The target is the bacterial iron donor protein CyaY.

Target sequence: MPRGDFADDNAFRQQVATDLRSLLDQLDEVDADELDPMLTPGTLTIRFESGATYVLSQQTPTHELWLSAELQAWHFVHEDGAWVERDTGEPMTELLGTLISKRLGEPVHLQL

Starting antibody Fv, numbered sequentially along each chain: VH: DVQLQESGPSLVKPSQTLSLTCSVTGDSVTNRGWSWIRKFPGNRLEYMGYVRRDGSTLYNPSLKSRISITRDTSKNQYYLDLNSVTTEDTATYYCANKKGRYWGQGTLVTVSA VL: DIVLTQSPATLSVTPGNSVSLSCRASQSIYLNLHWYQQKSHESPRLLIKYVSRLMSGIPSRFRGRGRGTRFRLSINSVETEDFGMYFCQQRLSRHRTFGGGTKLEIK

Predicted structure:
């Protein structure tokens, strides 16, 4: 059984769809041409004008969200109502917000 | 707020190069991506391309052999050059930021012998 | 290129009535669709991002919905200032494309 809050894959997919749309909307509110987010089913892609791309994608077999950014990867599980890095417990929104803030040179705060 | 203003000739002869300037105020030309869009007679819009903050470009594939978008940071301007024009290039030309929030007023360019 | 087909080409309406404009994509673009308005003798104006996110200052009578290949823009109780052209634009591809437009005109 996958780790985390979801009883089945459908509950997982529904939460992912809600959360990725919320992140898209928050990133769209940032007034910076540098930040060019787009959404496809199960995947939020954040395109930077510098050429960098962050990909946050669902992994249904494990009930995880996987982030590819800055030549690194993070894996998040949903526990106690929040997406957290599966080994360190760092909240996904804080980790992602920190990465984006560093690239933009201005603070970006994300919440779910 | 950011303001954009197109300038350039209103009449260009076939086979010549159409050259337009967009003057940017309220922000540095290096802080955003900037695009050119045109509206043909009959109200069809065509995205022509953009220049990124780092100076790299993306062009509409149908225009790729003829188009150049460049910047001049000292004048805070960016430019469209469209080579080898025909009467089918007659359109109203707009400059805009890449995200499409800020637009110039548009300038009609007629290509005619 | 991703082709966007808008219908109808022209829509005549009496102020106070509601309308719905259609945009169809040649392939799924999921939610990566924007709407622009262009009034006579004005520049295009971004109304809605990502199907349903209204830009600041856009009246709540404007509403977007849709997903995948089929999208609609609704205007509840059309006002005289709403007449003009409406264009959808896809942003799934870095090469942006526009629909052919719908002209909203007074009946």
């Amino acid at each position: 059984m996958p780790r985390g809050d979801f009883a089945d894959d459908n509950a997982f997919r529904q939460q992912v769809a809600t959360d990725l749309r919320s992140l898209l909307d928050q990133l769209d509110e940032v007034d910076a041409d540098e930040l060019d987010p787009m959404l496809t089913p199960g995947t939020l892609t954040i395109r930077f004008e510098s050429g960098a791309t962050y990909v946050l994608s669902q992994q249904t077999p494990t009930h995880e969200l996987w982030l590819s950014a800055e030549l690194q990867a993070w894996h998040f599980v949903h526990e106690d109502g929040a997406w957290v890095e599966r080994d360190t417990g760092e909240p996904m929104t804080e980790l992602l917000g920190t990465l984006i803030s560093k690239r933009l040179g201005e603070p970006v705060h994300l919440q779910l | 707020d950011v303001q954009l203003q197109e300038s350039g000739p209103s009449l260009v002869k076939p086979s010549q190069t159409l050259s337009l300037t967009c003057s940017v105020t309220g922000d540095s030309v290096t802080n955003r991506g900037w695009s050119w869009i045109r509206k043909f007679p009959g109200n069809r819009l065509e995205y022509m391309g953009y220049v990124r903050r780092d100076g790299s470009t993306l062009y509409n594939p149908s225009l790729k052999s003829r188009i150049s978008i460049t910047r001049d940071t000292s004048k805070n301007q960016y430019y469209l050059d469209l080579n080898s024009v025909t009467t089918e290039d007659t359109a109203t030309y707009y400059c805009a930021n890449k995200k499409g929030r800020y637009w110039g007023q548009g300038t009609l360019v007629t290509v005619s012998a | 290129d991703i082709v966007l087909t808008q219908s109808p080409a022209t829509l005549s309406v009496t102020p106070g009535n509601s309308v719905s404009l259609s945009c169809r994509a040649s392939q799924s673009i999921y939610l990566n669709l924007h709407w622009y308005q262009q009034k006579s003798h004005e520049s295009p104006r971004l109304l809605i991002k990502y199907v349903s996110r209204l830009m600041s200052g856009i009246p709540s009578r404007f509403r977007g919905r849709g997903r995948g290949t089929r999208f609609r823009l609704s205007i509840n109780s059309v006002e005289t200032e709403d007449f003009g052209m409406y264009f959808c634009q896809q942003r799934l591809s870095r090469h942006r494309t526009f629909g052919g437009g719908t002209k909203l005109e007074i009946k």

All structures and outcomes here are computed by a prediction model rather than measured, and real binding may differ.

## Variant 1: Heavy-chain 33

What happens on mutating heavy-chain glycine 33 to leucine?

Result: It comes out far ahead in the prediction and is carried forward. In this CDR-H1 position, glycine only grazes the target's Asp33. Leucine packs against both Asp33 and Glu49, and its backbone hydrogen-bonds to Asp33. Heavy-chain Tyr50 also picks up the target's Glu49. The added side chain probably fills a gap and steadies its neighbours.

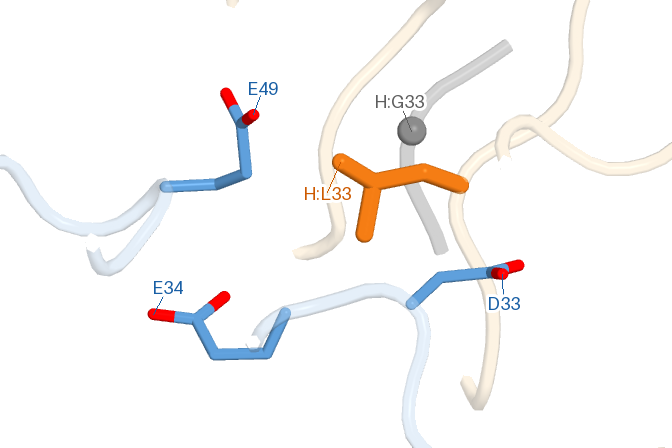
Heavy-chain glycine 33 to leucine, with the old side chain gray, the new one orange and the target's Asp33, Glu34 and Glu49 blue. In every panel, a dashed line is a polar contact in that particular model; the discussion ignores those that don't recur across predictions.

## Variant 2: Three loops

How does heavy-chain lysine 99 to glutamate fare alongside light-chain tyrosine 30 to histidine and arginine 94 to serine?

Result: The set is predicted to impair binding severely. Lys99, in CDR-H3, hydrogen-bonds to the target's backbone at Asp28 and Val30. Glutamate loses those bonds and brings negative charge close to Asp28. His30 keeps only Thr40 of the target's Leu39–Pro41 patch, and Ser94 makes no lasting contact. Charge repulsion is a plausible cause, but any of the three could contribute.

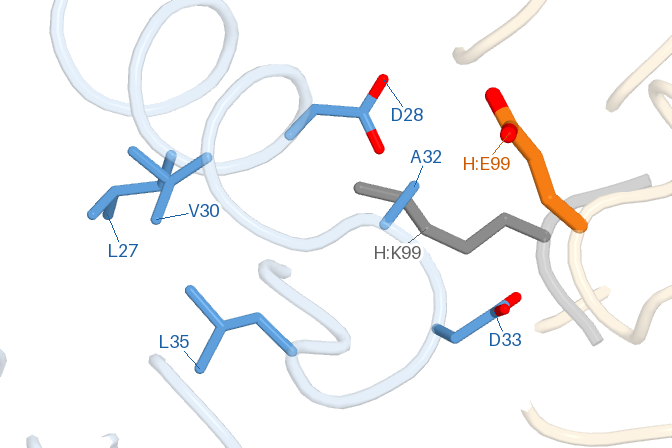
Heavy-chain lysine 99 to glutamate, near the target's Asp28, Val30 and Asp33.

## Variant 3: Light-chain 94

What about light-chain arginine 94 to leucine?

Result: The prediction is essentially unchanged, and arginine stays. This CDR-L3 residue forms a salt bridge with the target's Glu49 but also lies against the like-charged Arg47. Leucine keeps the packing on Arg47 and sheds both charge interactions, which may roughly cancel.

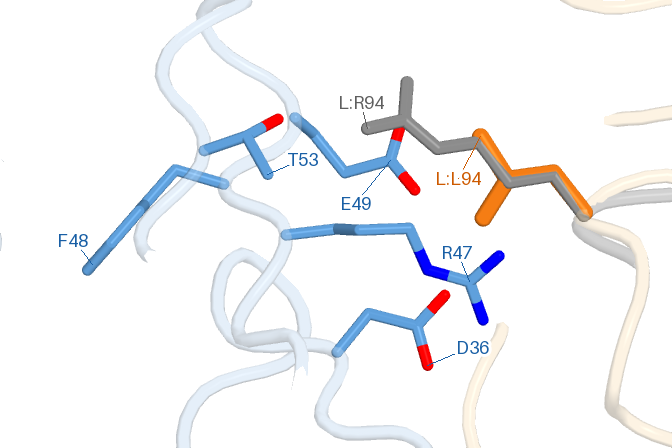
Light-chain arginine 94 to leucine, beside the target's Arg47 and Glu49.

## Variant 4: Heavy-chain 33

What does heavy-chain leucine 33 to lysine do?

Result: This variant falls far behind in the prediction. Leucine packs on the target's Asp33 and Glu49, so a positive charge might seem a natural fit, yet the model can no longer place the antibody reliably. No contacts are available to explain this, though heavy-chain Arg32, Arg52 and Lys98 may already supply enough charge nearby.

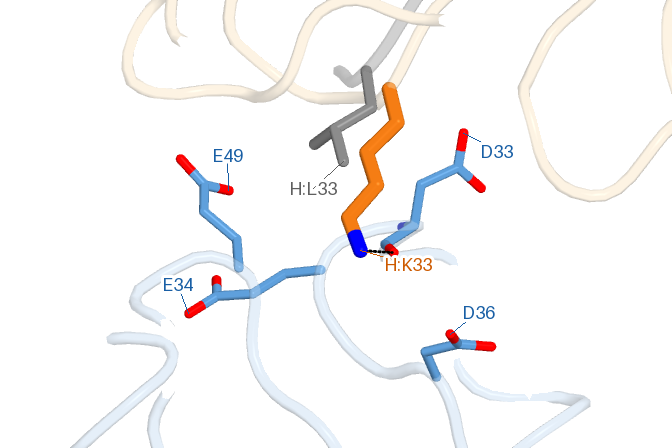
Heavy-chain leucine 33 to lysine, with the target's Asp33, Glu34, Asp36 and Glu49.

## Variant 5: Three loops

What follows from heavy-chain arginine 32 to proline, with light-chain tyrosine 50 to arginine and arginine 91 to serine?

Result: Predicted binding is much worse. Arg32 had paired with the target's Asp31, while Tyr50 in CDR-L2 had packed on helix residues Leu24 and Asp28. Neither replacement holds a steady contact. The antibody shifts position, and Ser91 bonds to the target's Asp31 instead of Arg47. With so much moving, no single mutation can be blamed.

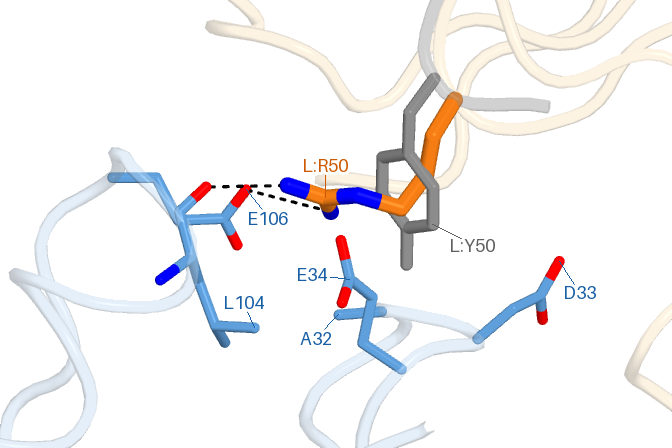
Light-chain tyrosine 50 to arginine, with the old binder overlaid on the new pose near the target's Ala32, Asp33 and Glu34.

## Variant 6: Three loops

How does heavy-chain arginine 53 to lysine do with light-chain tyrosine 30 to phenylalanine and serine 52 to aspartate?

Result: Together they are predicted to improve binding, and all three are kept. Ser52 hardly reaches the target's Arg21, whereas aspartate forms a salt bridge with it. Phe30 preserves the packing on the target's Leu39, Thr40 and Pro41 without a hydroxyl, and Lys53, like arginine, only brushes Glu34. The new charge pair is the likeliest explanation, though it is not tested alone.

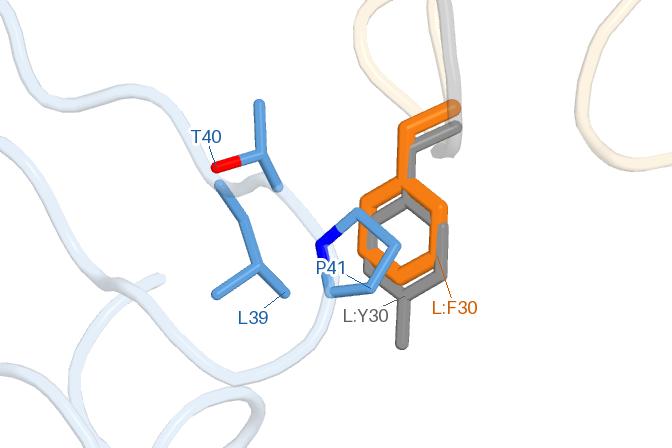
Light-chain tyrosine 30 to phenylalanine, against the target's Leu39, Thr40 and Pro41.

## Variant 7: Three loops

What if heavy-chain arginine 52 to serine accompanies light-chain aspartate 52 to tryptophan and arginine 94 to tyrosine?

Result: The variant comes out behind the best design so far in the prediction. Each position gives up a salt bridge. On the target, Ser52 manages only a hydrogen bond to Glu49, Trp52 merely packs on Arg21, and Tyr94 rests on Arg47 without pairing with Glu49. Since leucine is tolerated at light-chain 94, the other two mutations seem likelier causes.

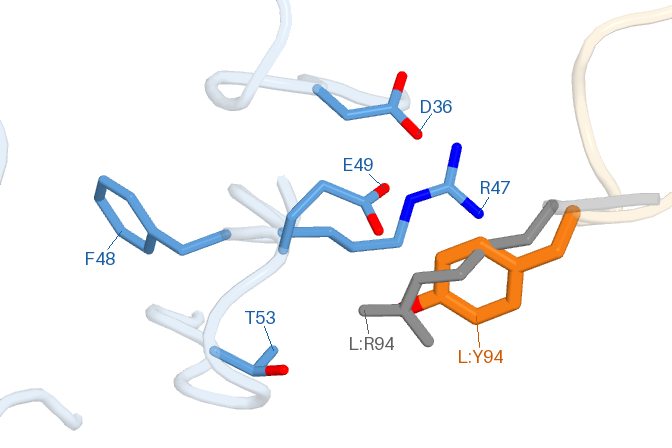
Light-chain arginine 94 to tyrosine, beside the target's Arg47 and Glu49.

## Variant 8: Light-chain 53

What is the effect of light-chain arginine 53 to glutamine?

Result: It is predicted to impair binding. Arg53, in CDR-L2, forms a salt bridge with Asp25 on the target's helix while sitting near the like-charged Arg21. Glutamine removes both interactions and just packs on Asp25. Here the attraction appears to be worth more than the repulsion costs.

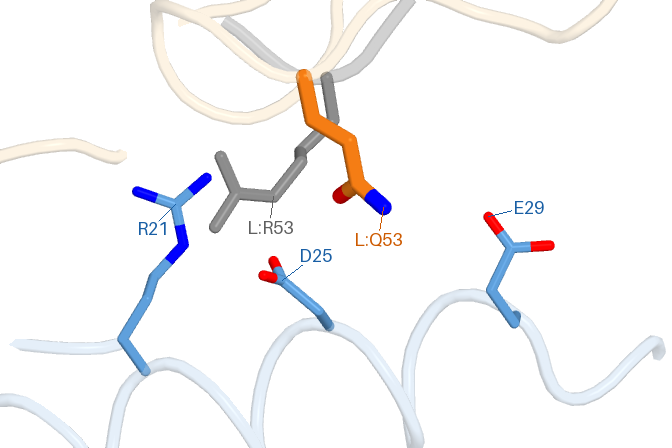
Light-chain arginine 53 to glutamine, facing the target's Arg21, Asp25 and Glu29.

## Variant 9: Both CDR3 loops

How does heavy-chain lysine 98 to arginine combine with light-chain arginine 91 to alanine and leucine 92 to phenylalanine?

Result: The trio comes out ahead in the prediction and becomes the best design so far. Arg98 gives up the target's Glu49 but keeps the salt bridge to Asp36, now packing on it too, and adds a backbone hydrogen bond to Asp33. Ala91 drops its own bridge to Asp36, and Phe92 takes over the packing on Met38. Both retain their backbone bonds to the target's Arg47. Less crowding of positive charge may help, as may the larger ring, but the effects cannot be separated.

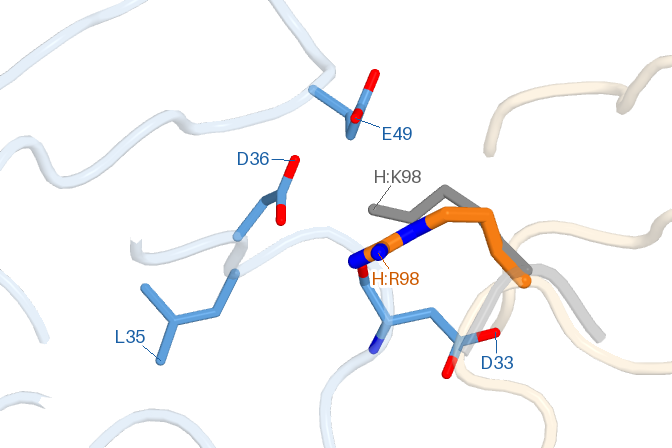
Heavy-chain lysine 98 to arginine, among the target's Asp33, Leu35, Asp36 and Glu49.

## Variant 10: Three loops

What comes of heavy-chain leucine 33 to histidine and tyrosine 102 to lysine, plus light-chain arginine 96 to lysine?

Result: Predicted binding weakens. His33 holds on to the target's Asp33 but loses leucine's packing on Glu34 and Glu49, and heavy-chain Arg52 also loosens its hold on Glu49. Position 102 hardly touches the target either way, and Lys96 preserves the salt bridge to the target's Asp36. That points tentatively to the histidine.

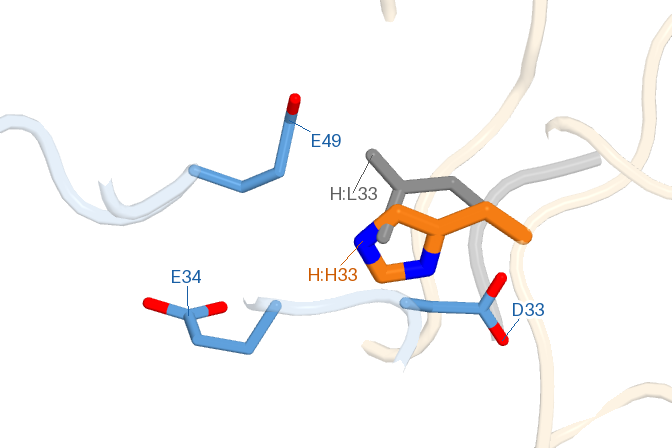
Heavy-chain leucine 33 to histidine, with the target's Asp33, Glu34 and Glu49.

## Variant 11: CDR-L1 and CDR-L2

What happens with light-chain phenylalanine 30 to valine, asparagine 32 to valine and arginine 53 to proline?

Result: The prediction puts this variant far behind, with no dependable binding arrangement. Before the change, Phe30 covers the target's Leu39–Pro41 patch, Asn32 hydrogen-bonds to the Leu39 backbone, and Arg53 pairs with Asp25, Asp28 and Glu29. Valine is smaller than the ring and has no side-chain donor, while proline has no charge, so several anchors probably go at once.

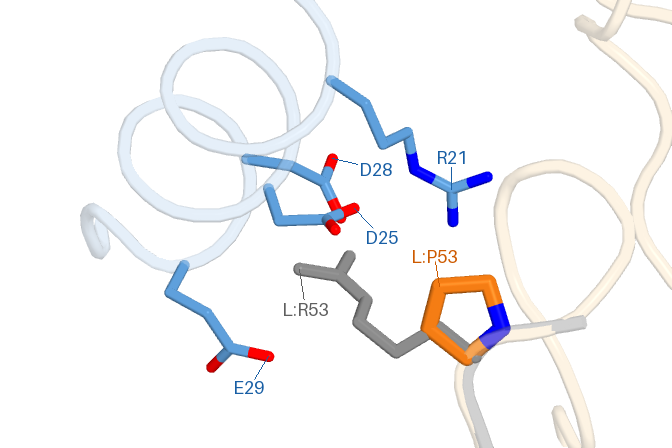
Light-chain arginine 53 to proline, overlaid on the earlier design's pose by the target's Asp25, Asp28 and Glu29.

## Variant 12: Heavy-chain 33

How does heavy-chain leucine 33 to phenylalanine compare?

Result: Phenylalanine comes out behind in the prediction. It touches the same target residues as leucine: Asp33, Glu34 and Glu49. However, heavy-chain Arg32 loses the target's Asp33, and heavy-chain Tyr50 stops packing on Glu49. The bulkier ring may displace its neighbours.

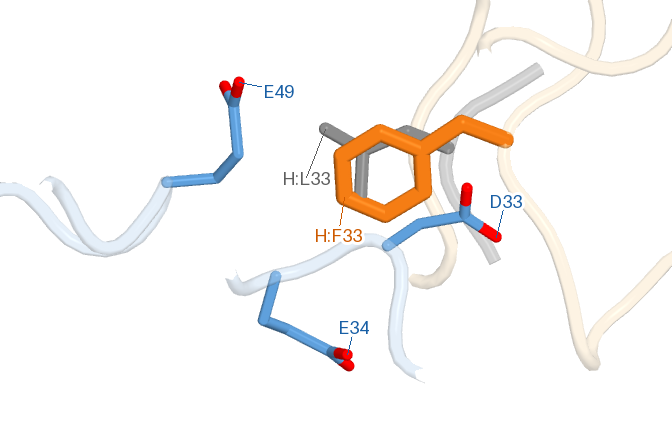
Heavy-chain leucine 33 to phenylalanine, with the target's Asp33, Glu34 and Glu49.

## Variant 13: Light-chain 32

What does light-chain asparagine 32 to lysine bring?

Result: A large loss in predicted binding follows, and the model cannot settle on a complex. Asn32, in CDR-L1, packs on the target's Met38 and hydrogen-bonds to the backbone of Leu39. A short, neutral amide suits such a close contact, and lysine may be too long or too costly to bury.

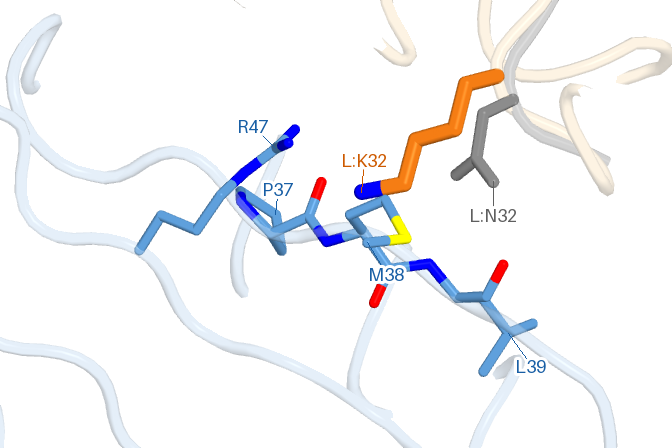
Light-chain asparagine 32 to lysine, overlaid on the earlier design's pose near the target's Met38 and Leu39.

## Variant 14: Light-chain 96

What about light-chain arginine 96 to tyrosine?

Result: The mutation is predicted to impair binding. Arg96, in CDR-L3, pairs with the target's Asp36 despite the nearby Arg47, whereas tyrosine scarcely reaches Asp36. Heavy-chain Arg32 also loses its bridge to the target's Asp33. Positive charge seems useful here.

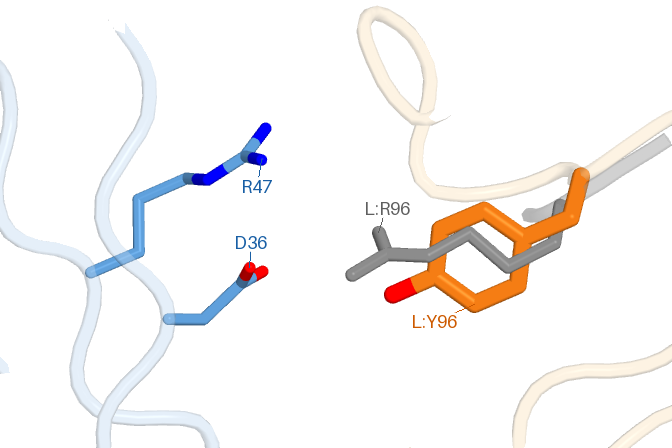
Light-chain arginine 96 to tyrosine, by the target's Asp36 and Arg47.

## Variant 15: Both CDR2 loops

How does heavy-chain lysine 53 to arginine fare with light-chain tyrosine 50 to histidine and arginine 53 to tyrosine?

Result: The combination lands well behind in the prediction, by a large margin. His50 keeps tyrosine's contacts and adds a hydrogen bond to the target's Asp28. But light-chain Tyr53 trades salt bridges with Asp25, Asp28 and Glu29 for a hydrogen bond to Glu29, and heavy-chain Arg53 loses lysine's bridge to Glu34. The lost charge pairs probably dominate.

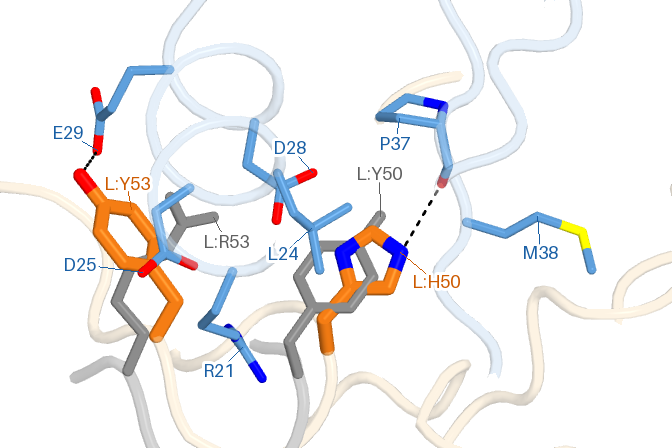
Light-chain tyrosine 50 to histidine and arginine 53 to tyrosine, by the target's Leu24, Asp25, Asp28 and Glu29.

## Variant 16: Three loops

What if heavy-chain lysine 53 to glutamate joins light-chain arginine 53 to glutamine and alanine 91 to tyrosine?

Result: Predicted binding drops sharply. Glu53 turns a salt bridge with the target's Glu34 into a meeting of like charges. Gln53, already unfavorable on its own in an earlier design, only skims the target's helix. Tyr91 keeps the backbone bond to the target's Arg47 and adds nothing. Poorer charge matching on both chains is the likely reason.

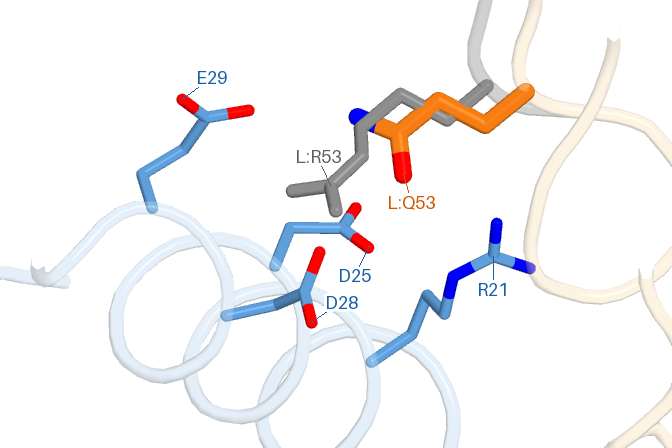
Light-chain arginine 53 to glutamine, facing the target's Arg21, Asp25, Asp28 and Glu29.

## Variant 17: Two loops and the framework

What is the effect of heavy-chain leucine 33 to isoleucine and arginine 52 to asparagine, with light-chain lysine 49 to glutamate?

Result: These are predicted to impair binding greatly. The target's Glu49 loses its packing with position 33, its salt bridge with position 52 and its contacts with heavy-chain Tyr50. In the light-chain framework, the new glutamate faces the target's Asp28, which lysine had paired with. Either site could account for the drop.

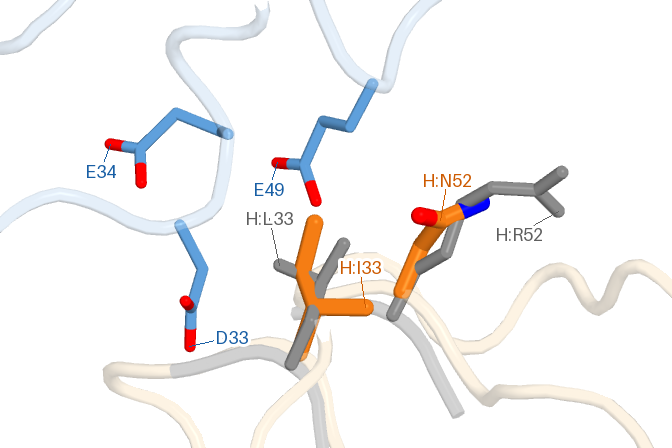
Heavy-chain leucine 33 to isoleucine and arginine 52 to asparagine, with the target's Asp33, Glu34 and Glu49.

## What the predictions favor

The best design overall is variant 9, which comes out far ahead of the start in the prediction. It carries heavy-chain Leu33, Lys53 and Arg98, and light-chain Phe30, Asp52, Ala91 and Phe92.

Final sequence: VH: DVQLQESGPSLVKPSQTLSLTCSVTGDSVTNRLWSWIRKFPGNRLEYMGYVRKDGSTLYNPSLKSRISITRDTSKNQYYLDLNSVTTEDTATYYCANRKGRYWGQGTLVTVSA VL: DIVLTQSPATLSVTPGNSVSLSCRASQSIFLNLHWYQQKSHESPRLLIKYVDRLMSGIPSRFRGRGRGTRFRLSINSVETEDFGMYFCQQAFSRHRTFGGGTKLEIK

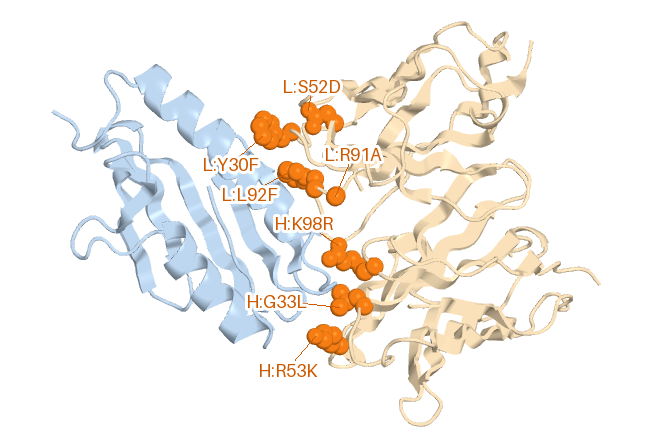
The final complex, with the target pale blue, the binder pale orange and side chains that differ from the start as orange spheres.

The predictions favor positive charge aimed at the target's acidic residues. Heavy-chain Arg32, Arg52, Lys53 and Arg98 meet Asp31, Asp33, Glu34, Asp36 and Glu49, while heavy-chain Lys99 bonds to the target's backbone. Light-chain Lys49 and Arg53 cover the acidic helix, and light-chain Arg96 pairs with Asp36. The target's Arg21 appears to suit an acid, light-chain Asp52.

Elsewhere, fit seems to matter more than charge. The predictions prefer leucine at heavy-chain 33 and a small amide at light-chain 32. The best design also sets aromatic rings at light-chain 30, 50 and 92 against the target's Leu39–Pro41 patch, Leu24 and Met38, while light-chain 94 tolerates leucine.

The changes to avoid, on these predictions, are acids facing the target's Asp28 or Glu34, neutral replacements for light-chain Arg53 or Arg96, a bulky ring at heavy-chain 33, and lysine at either heavy-chain 33 or light-chain 32.